# A helical minibinder at the surface of a CheX-like protein

The starting design is a 93-residue minibinder that rests mainly through its first two helices on a largely helical face of the target, a chemotaxis phosphatase CheX-like protein from Pseudonocardiaceae. However plausible, the structures and binding effects described here are computed, not measured.

Target sequence: MTEALPVPKQVRDVLSDLFNKDVTVNIADVPSADDVSAVAVYTRDPGMTLHGVIGFDLQLAANAAAAMGLVPPGGAEACVEDGELSGLLTDILKEVCNILTVLFTRDGGPHVKFNALYTPAAAITGDIRPHLAALGNRLDLKVDIAGGYKGGMLSVVATP

Starting design: SPYEVWEEALKFLRENVDVDLLYLYWKFFRKSVQAYMENKNDPEEADKKVKEIEEEVVKEILEKGNESEEKAREILKEAKKFAKEFFRELLKQ

Predicted complex (target, then binder):
Amino acid sequence: MTEALPVPKQVRDVLSDLFNKDVTVNIADVPSADDVSAVAVYTRDPGMTLHGVIGFDLQLAANAAAAMGLVPPGGAEACVEDGELSGLLTDILKEVCNILTVLFTRDGGPHVKFNALYTPAAAITGDIRPHLAALGNRLDLKVDIAGGYKGGMLSVVATP
Amino acid sequence: SPYEVWEEALKFLRENVDVDLLYLYWKFFRKSVQAYMENKNDPEEADKKVKEIEEEVVKEILEKGNESEEKAREILKEAKKFAKEFFRELLKQ
């Protein structure tokens, strides 16, 4: 049992609440490093210690941001075709990531904060990639969003 | 624009609630906007549905955190103002 990780139902419910759309999640394999296009970094006190990361493929990053911000699905499609998020969808995704801090918190646990979002894939620094690739303490999900939006891959990875 | 109201609403909530509760206050904002949109021709029904959402979310907030009911309702009152404003901006489009 990993106390720092959410269960799939929690991820589903938080995302559904954020988007006000039905969301389904399914356990998936660890994604290829090439498929991760955005990484949110979470820290805890003291010293802004790395607590965990949340990784998104491009399709989920764009569609989650669009659903959160009431941008039509076509806006997400355009970002996927371009190969990177627009400035607007990047800003909205940062707000999604801030709210997703709840996935790392529990009574009696450390105070966790959203630190930064790294996107596009080339911006993901070498000190973060090993945490995204870490095995063992992770939850990898295929996420589907209703309402004409497309889903994608979500990874929640906590440090030991 | 609707996005400007959206951004202002989220900034208000970030500044006034613990991050662990933020998603519940945001849930209220989003569900309220939906209720206004679904009942745009029936303001009394919209208000009734928003009140129902408020009671549900208050219960969830009190169960999860150590927020007082009075403070939660005060914040939700402001979130409701943002939801009405967002709804009005959506209608202009």

Binder helix 1 lies against target Leu88, Ile92 and Glu95, while helix 2 runs from target Thr105 past Ile99 and Leu18 to Leu70. Each round alters the reference, the best design so far, which stays in place unless a replacement is stated. Residues belong to the binder unless assigned to the target.

## Helix 2 and its flank

Round 1 changes Tyr23, which rests on target Val14 and Val102, to Ala. The variant is a poorer predicted binder. It cannot be placed reliably on the target, but the ring may supply useful nonpolar cover in the starting design.

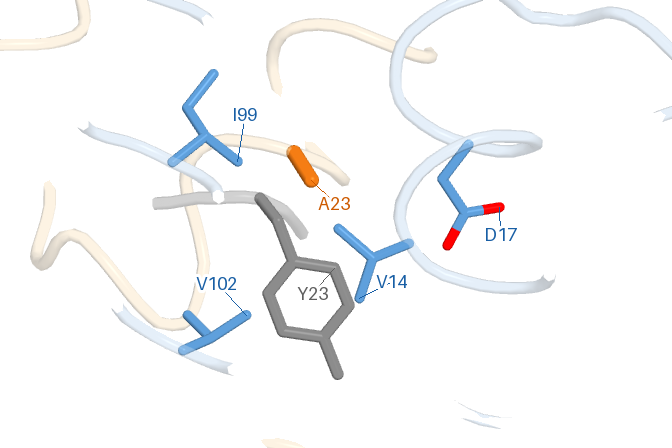
Tyr23 to Ala, with the old side chain in gray, the new one in orange, and target Val14, Asp17, Ile99 and Val102 in blue. Throughout, dashed lines are the polar contacts of just the one model drawn; some don't hold up in repeat predictions, and the text doesn't count them.

In round 2, Asp20 to Ser replaces a residue hydrogen bonded to target Thr105. Predicted binding is essentially unchanged. Serine only grazes target Val102 and Thr105, suggesting that the bond contributes little.

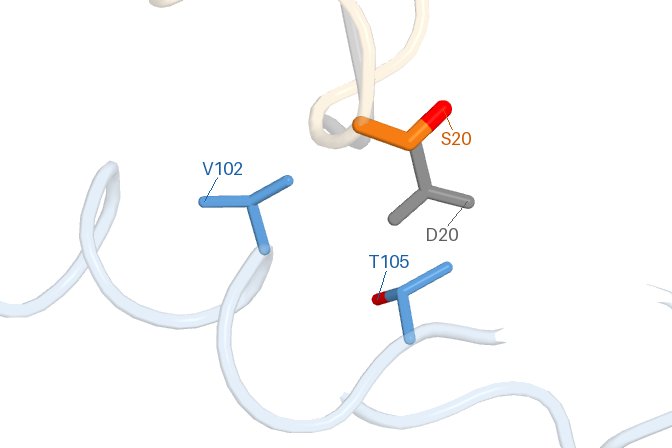
Asp20 to Ser beside target Val102 and Thr105.

Lys27 lies against target Asp17, and round 3 changes it to Ile. This is expected to hurt greatly. No dependable binding arrangement emerges; the loss of a positive charge near the carboxylate is a plausible cause.

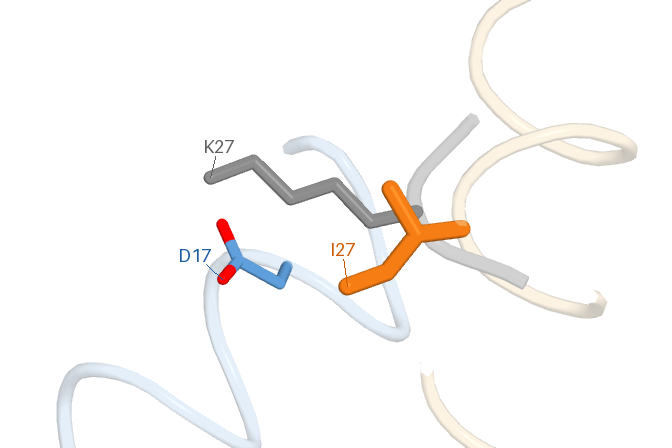
Lys27 to Ile beside target Asp17.

Round 4 changes the same neighbor of target Asp17, Lys27, to Phe. Binding is predicted to weaken sharply, and the placement is again uncertain. With both a branched and an aromatic hydrophobe faring badly, the site appears to prefer a flexible, charged side chain.

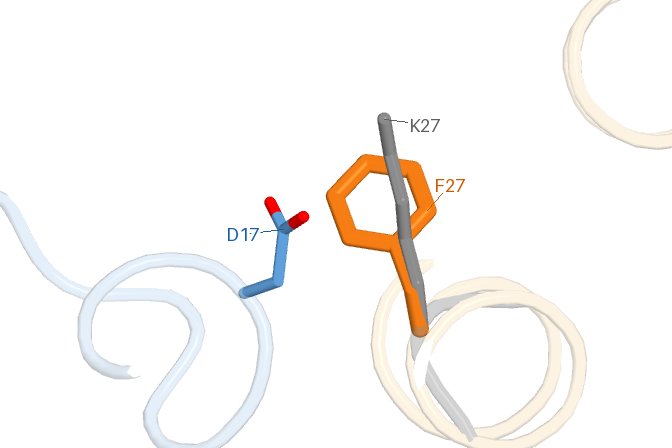
Lys27 to Phe near target Asp17, with the variant overlaid on the reference pose.

## Along the target helix from Leu88 to Ile99

Round 5, Arg14 to Leu, replaces the salt-bridge partner of target Glu95. The change is expected to hurt. The modelled complex is too uncertain to read, though leucine's inability to pair with a carboxylate is a likely factor.

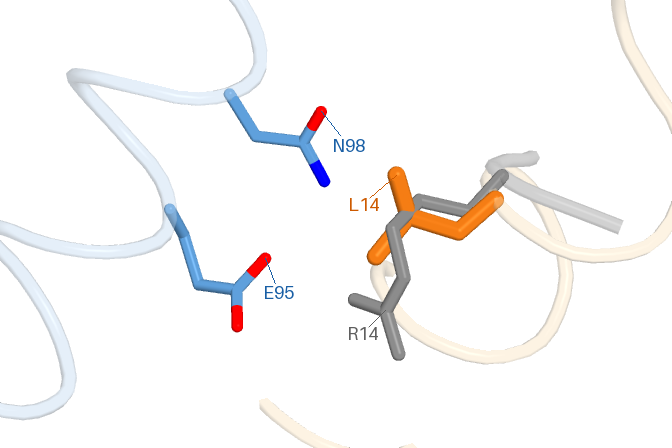
Arg14 to Leu with target Glu95 and Asn98.

Round 6 combines Leu22 to Met with Lys31 to Leu. Leu22 sits on target Ile99, whereas Lys31 scarcely reaches target Asn20. Together the changes are predicted to weaken binding. There is no trustworthy geometry to explain why, and neither change can be singled out.

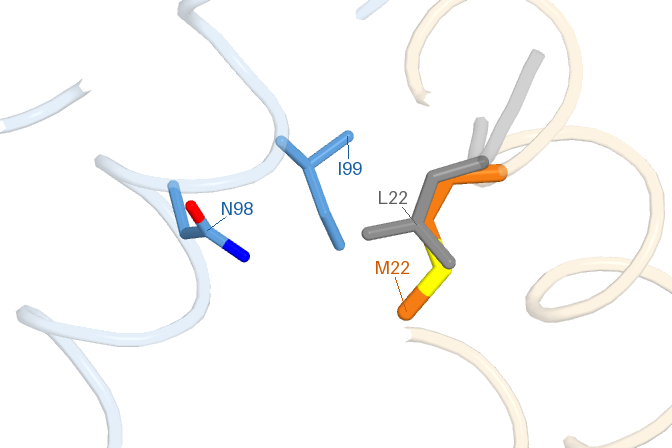
Leu22 to Met with target Asn98 and Ile99.

Glu7 has no lasting contact with the target, and round 7 changes it to Phe. The result is a far better predicted binder and becomes the reference. The ring lies against target Leu88, Asp91, Ile92 and Glu95, probably covering nonpolar surface while removing a negative charge from an acidic neighborhood. Elsewhere, Trp26 gains a hydrogen bond to the backbone of target Leu18, and Asp20 loses its bond to target Thr105.

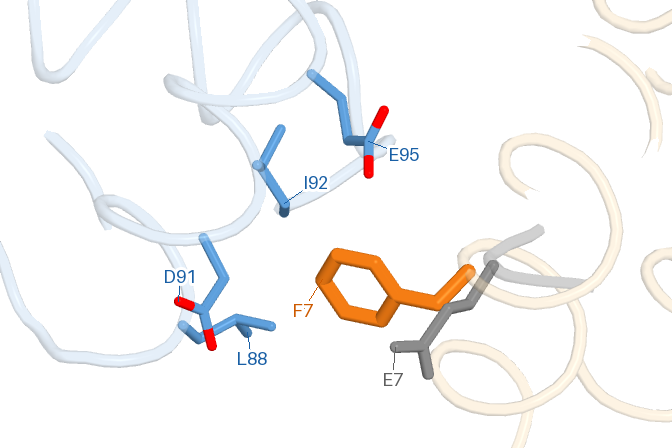
Glu7 to Phe with target Leu88, Asp91, Ile92 and Glu95.

Round 8 changes Phe7 to Ile on that same patch. A large loss of binding is predicted, and no reliable complex is obtained. Hydrophobicity alone seems insufficient, so the reach and flat face of the ring probably matter.

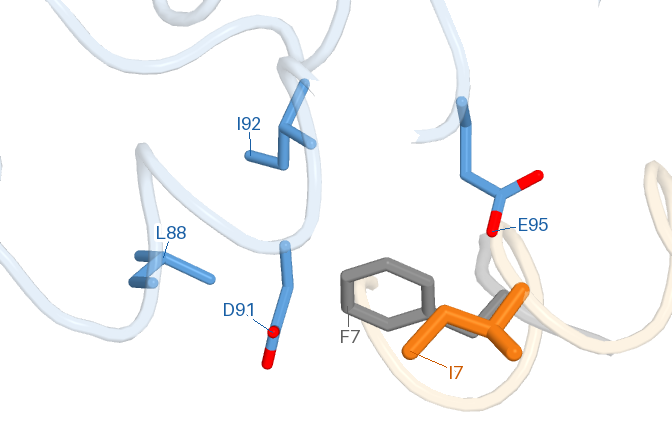
Phe7 to Ile with target Leu88, Asp91, Ile92 and Glu95.

Round 9 pairs Leu10 to Lys with Trp26 to Tyr. Leu10 touches target Glu95, and Trp26 contacts target Leu18, Met68 and Ile99. The pair is expected to hurt. Lys10 still meets target Glu95, while Tyr26 keeps the packing partners but bonds to that glutamate instead of the target Leu18 backbone. Phe7, Val19 and Tyr23 lose some packing, which may explain the result without showing which change is responsible.

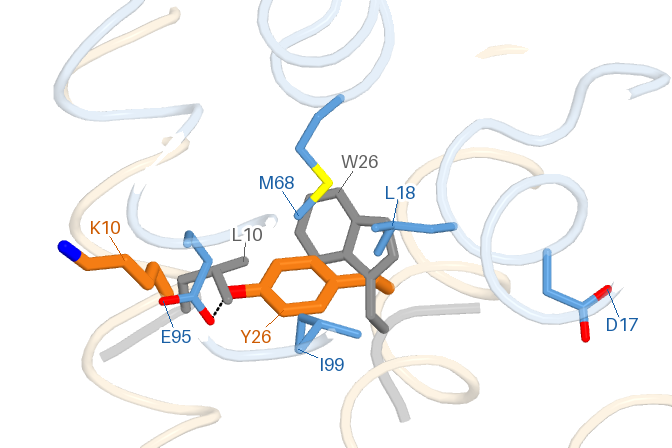
Trp26 to Tyr and Leu10 to Lys with target Asp17, Leu18, Met68, Glu95 and Ile99.

In round 10, Arg14, salt bridged to target Glu95, becomes Asn. This gives a poorer predicted binder. Asparagine hydrogen bonds to target Glu95 and Asn98, but in this setting neutral bonds apparently do not make up for the charge pair and for packing lost by Phe7 and Tyr23.

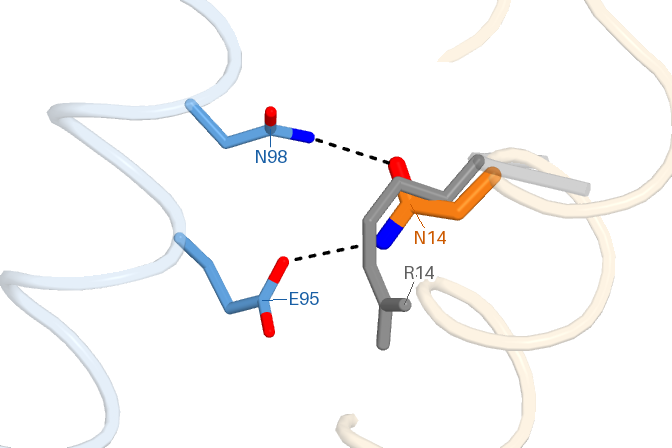
Arg14 to Asn with target Glu95 and Asn98.

## The edges of the interface

Round 11 changes Tyr3, which leans on target Val71 and Leu88, to Glu. Binding is predicted to weaken. Glutamate retains only target Leu88, and Phe7 loses contact with target Ile92 and Glu95. The tyrosine ring may both cover this nonpolar edge and help seat helix 1.

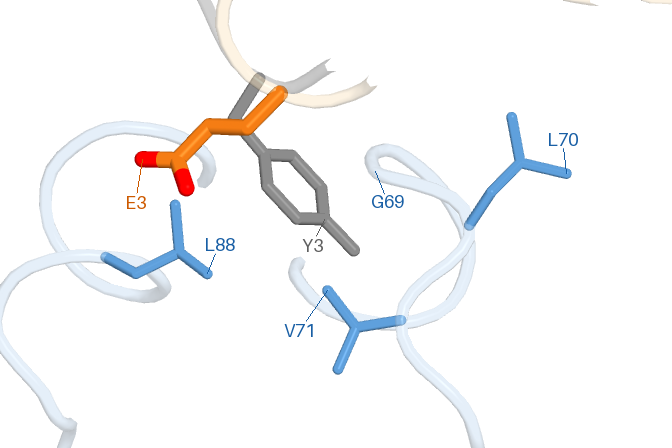
Tyr3 to Glu with target Gly69, Leu70, Val71 and Leu88.

At the other end, Val19 rests on target Thr101. Round 12, Val19 to Tyr, is expected to hurt severely. The ring meets target Lys113 instead, and Trp6 loses its hydrogen bond to the backbone of target Met68. Tyrosine may be too large for the space that valine occupies.

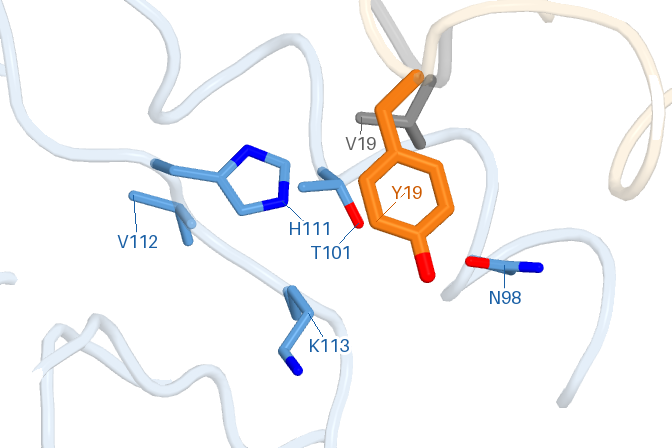
Val19 to Tyr with target Asn98, Thr101, His111, Val112 and Lys113.

Round 13 changes Val19 to His at the same contact with target Thr101. The variant is a poorer predicted binder, even though histidine touches target Asn98 and hydrogen bonds to target Thr101. These contacts do not explain the loss, but both substitutions fit a preference for a small nonpolar residue.

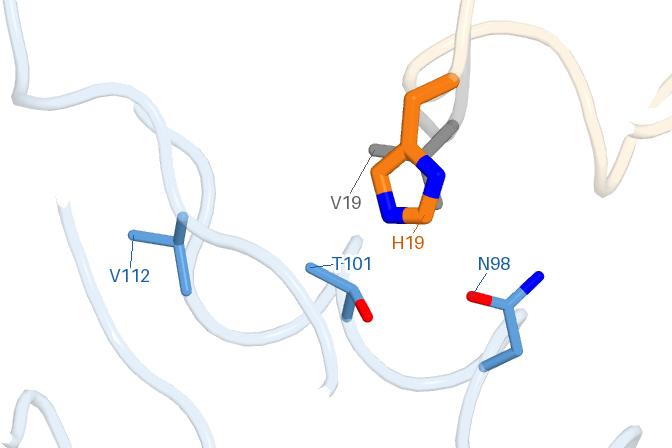
Val19 to His with target Asn98, Thr101 and Val112.

## Helix 2 and the target backbone

Round 14 makes two changes, Asp20 to Ser and Arg30 to Gln. In the reference, Asp20 only brushes target Val102 and Thr105, and Arg30 lies against target Asn20 and Leu70. The combination is predicted to strengthen binding, and both changes enter the reference. Gln30 hydrogen bonds to the backbone of target Leu18, Ala67 and Met68, Val33 gains contact with target Leu70, and Ser20 remains peripheral. Glutamine's fit to the backbone is the likelier cause, since Ser20 alone is neutral in round 2, albeit on an earlier reference.

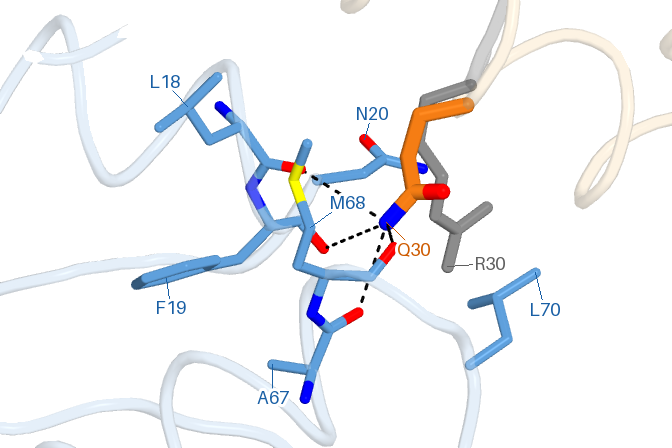
Arg30 to Gln with target Leu18, Phe19, Asn20, Ala67, Met68 and Leu70.

Round 15 couples Ser20 to Asp, on the fringe of target Val102 and Thr105, with Val33 to Arg, against target Leu70. This variant is a much poorer predicted binder. Asp20 regains its bond to target Thr105, Arg33 still touches target Leu70, and Tyr23 leaves target Val102. Placing a long charged residue against a leucine is a plausible cost, but that change is not tested alone.

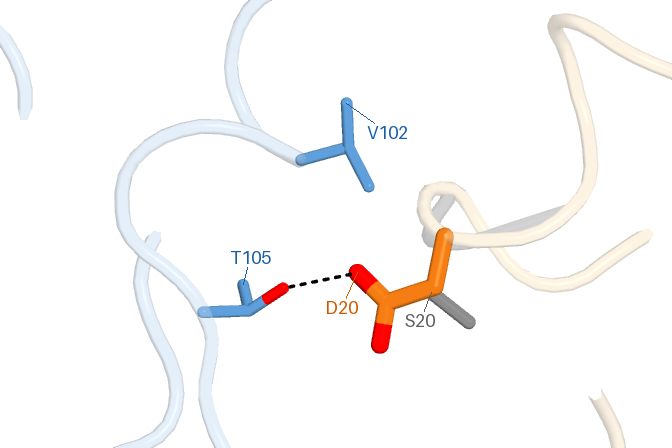
Ser20 to Asp with target Val102 and Thr105.

In round 16, Trp26 to Tyr is the sole change. The tryptophan sits among target Leu18, Met68 and Ile99 and bonds to the backbone of the first. The change is expected to help greatly, and the variant becomes the reference. Tyrosine keeps those neighbors and bonds to the backbone of target Met68, while Tyr3 gains a bond to that of target Leu70. The smaller ring may let the surfaces fit more closely. Its different fate in round 9, where it bonds to target Glu95, could reflect Lys10 or the earlier residues at positions 20 and 30.

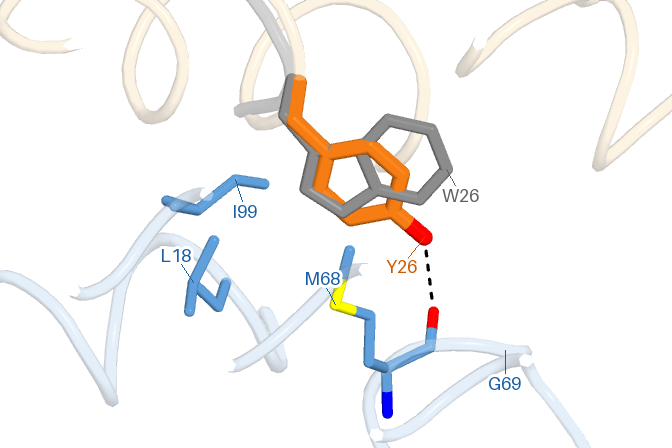
Trp26 to Tyr with target Leu18, Met68, Gly69 and Ile99.

## Around target Asn98 and Ile99

Round 17 changes Leu22, a neighbor of target Ile99, to Ser. Predicted binding stays about the same. Serine still reaches that isoleucine, so leucine's bulk seems unnecessary here.

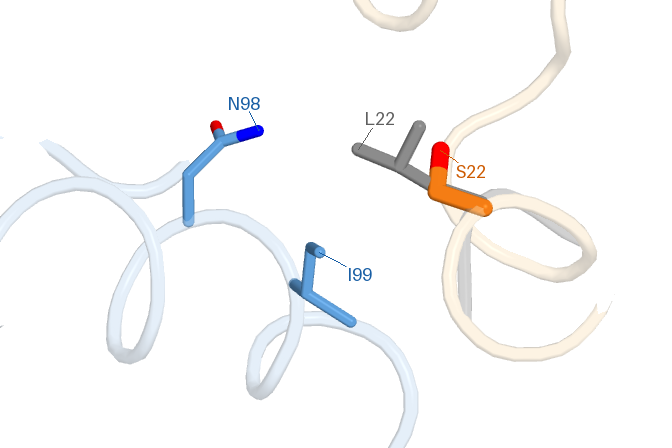
Leu22 to Ser with target Asn98 and Ile99.

Round 18 combines Arg14 to Asn with Tyr23 to Ala. Arg14 pairs with target Glu95, and Tyr23 covers target Val14, Asp17 and Val102. The changes are expected to make little difference. Asn14 hydrogen bonds to target Glu95 and Asn98, while Ala23 makes only glancing contact. Each change is unfavorable alone on an earlier reference, and the contacts do not explain the contrast; the improved interface may simply depend less on these positions.

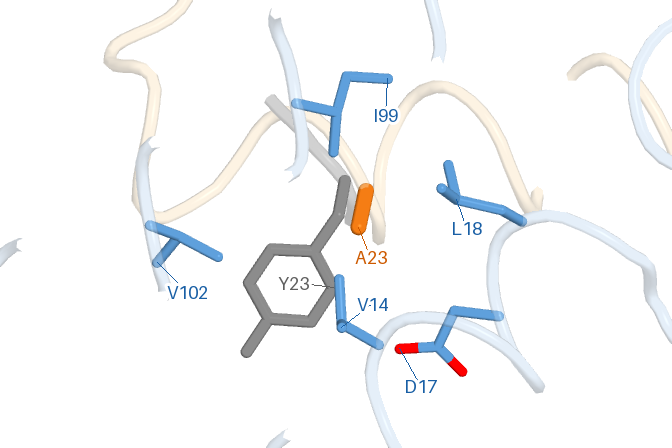
Tyr23 to Ala with target Val14, Asp17, Leu18, Ile99 and Val102.

## The whole interface

The best design is that of round 16, carrying Glu7 to Phe, Asp20 to Ser, Trp26 to Tyr and Arg30 to Gln. It is a far better predicted binder than the starting design, and its interface is modelled with confidence.

Final design: SPYEVWFEALKFLRENVDVSLLYLYYKFFQKSVQAYMENKNDPEEADKKVKEIEEEVVKEILEKGNESEEKAREILKEAKKFAKEFFRELLKQ

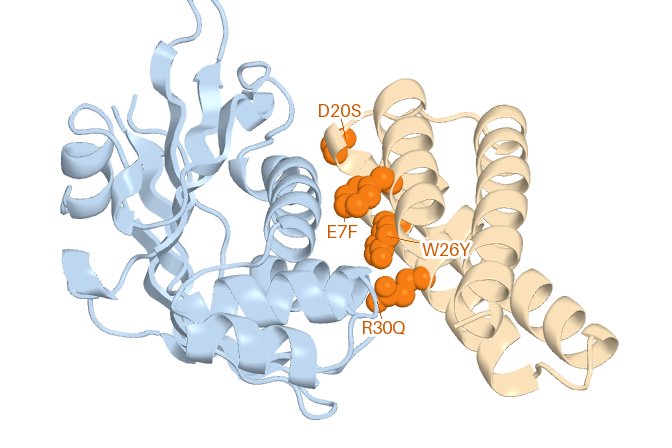
The final complex, with the target in pale blue, the binder in pale orange and side chains that differ from the start as orange spheres.

The predictions favor aromatic residues on the target's nonpolar patches: Phe7 and Tyr3 over target Leu88 and Ile92, and Tyr26 among target Leu18, Met68 and Ile99. Trp6 also lies in this core but is never varied. Around it, they favor polar groups matched to their partners, namely Lys27 at target Asp17, Arg14 at target Glu95, and probably Gln30, which in the final model bonds to the backbone of target Leu18 and Phe19. A compact nonpolar residue suits position 19 and perhaps 33. Positions 20 and 22 tolerate serine, while Arg14 and Tyr23 appear replaceable only in the most improved setting.

The predictions disfavor hydrophobic residues at positions 14 and 27, rings at 19, glutamate at 3 or 7, and isoleucine in place of the ring at 7. Added hydrogen bonds do not by themselves ensure stronger predicted binding; this target appears to reward side chains that fit its shape and charge.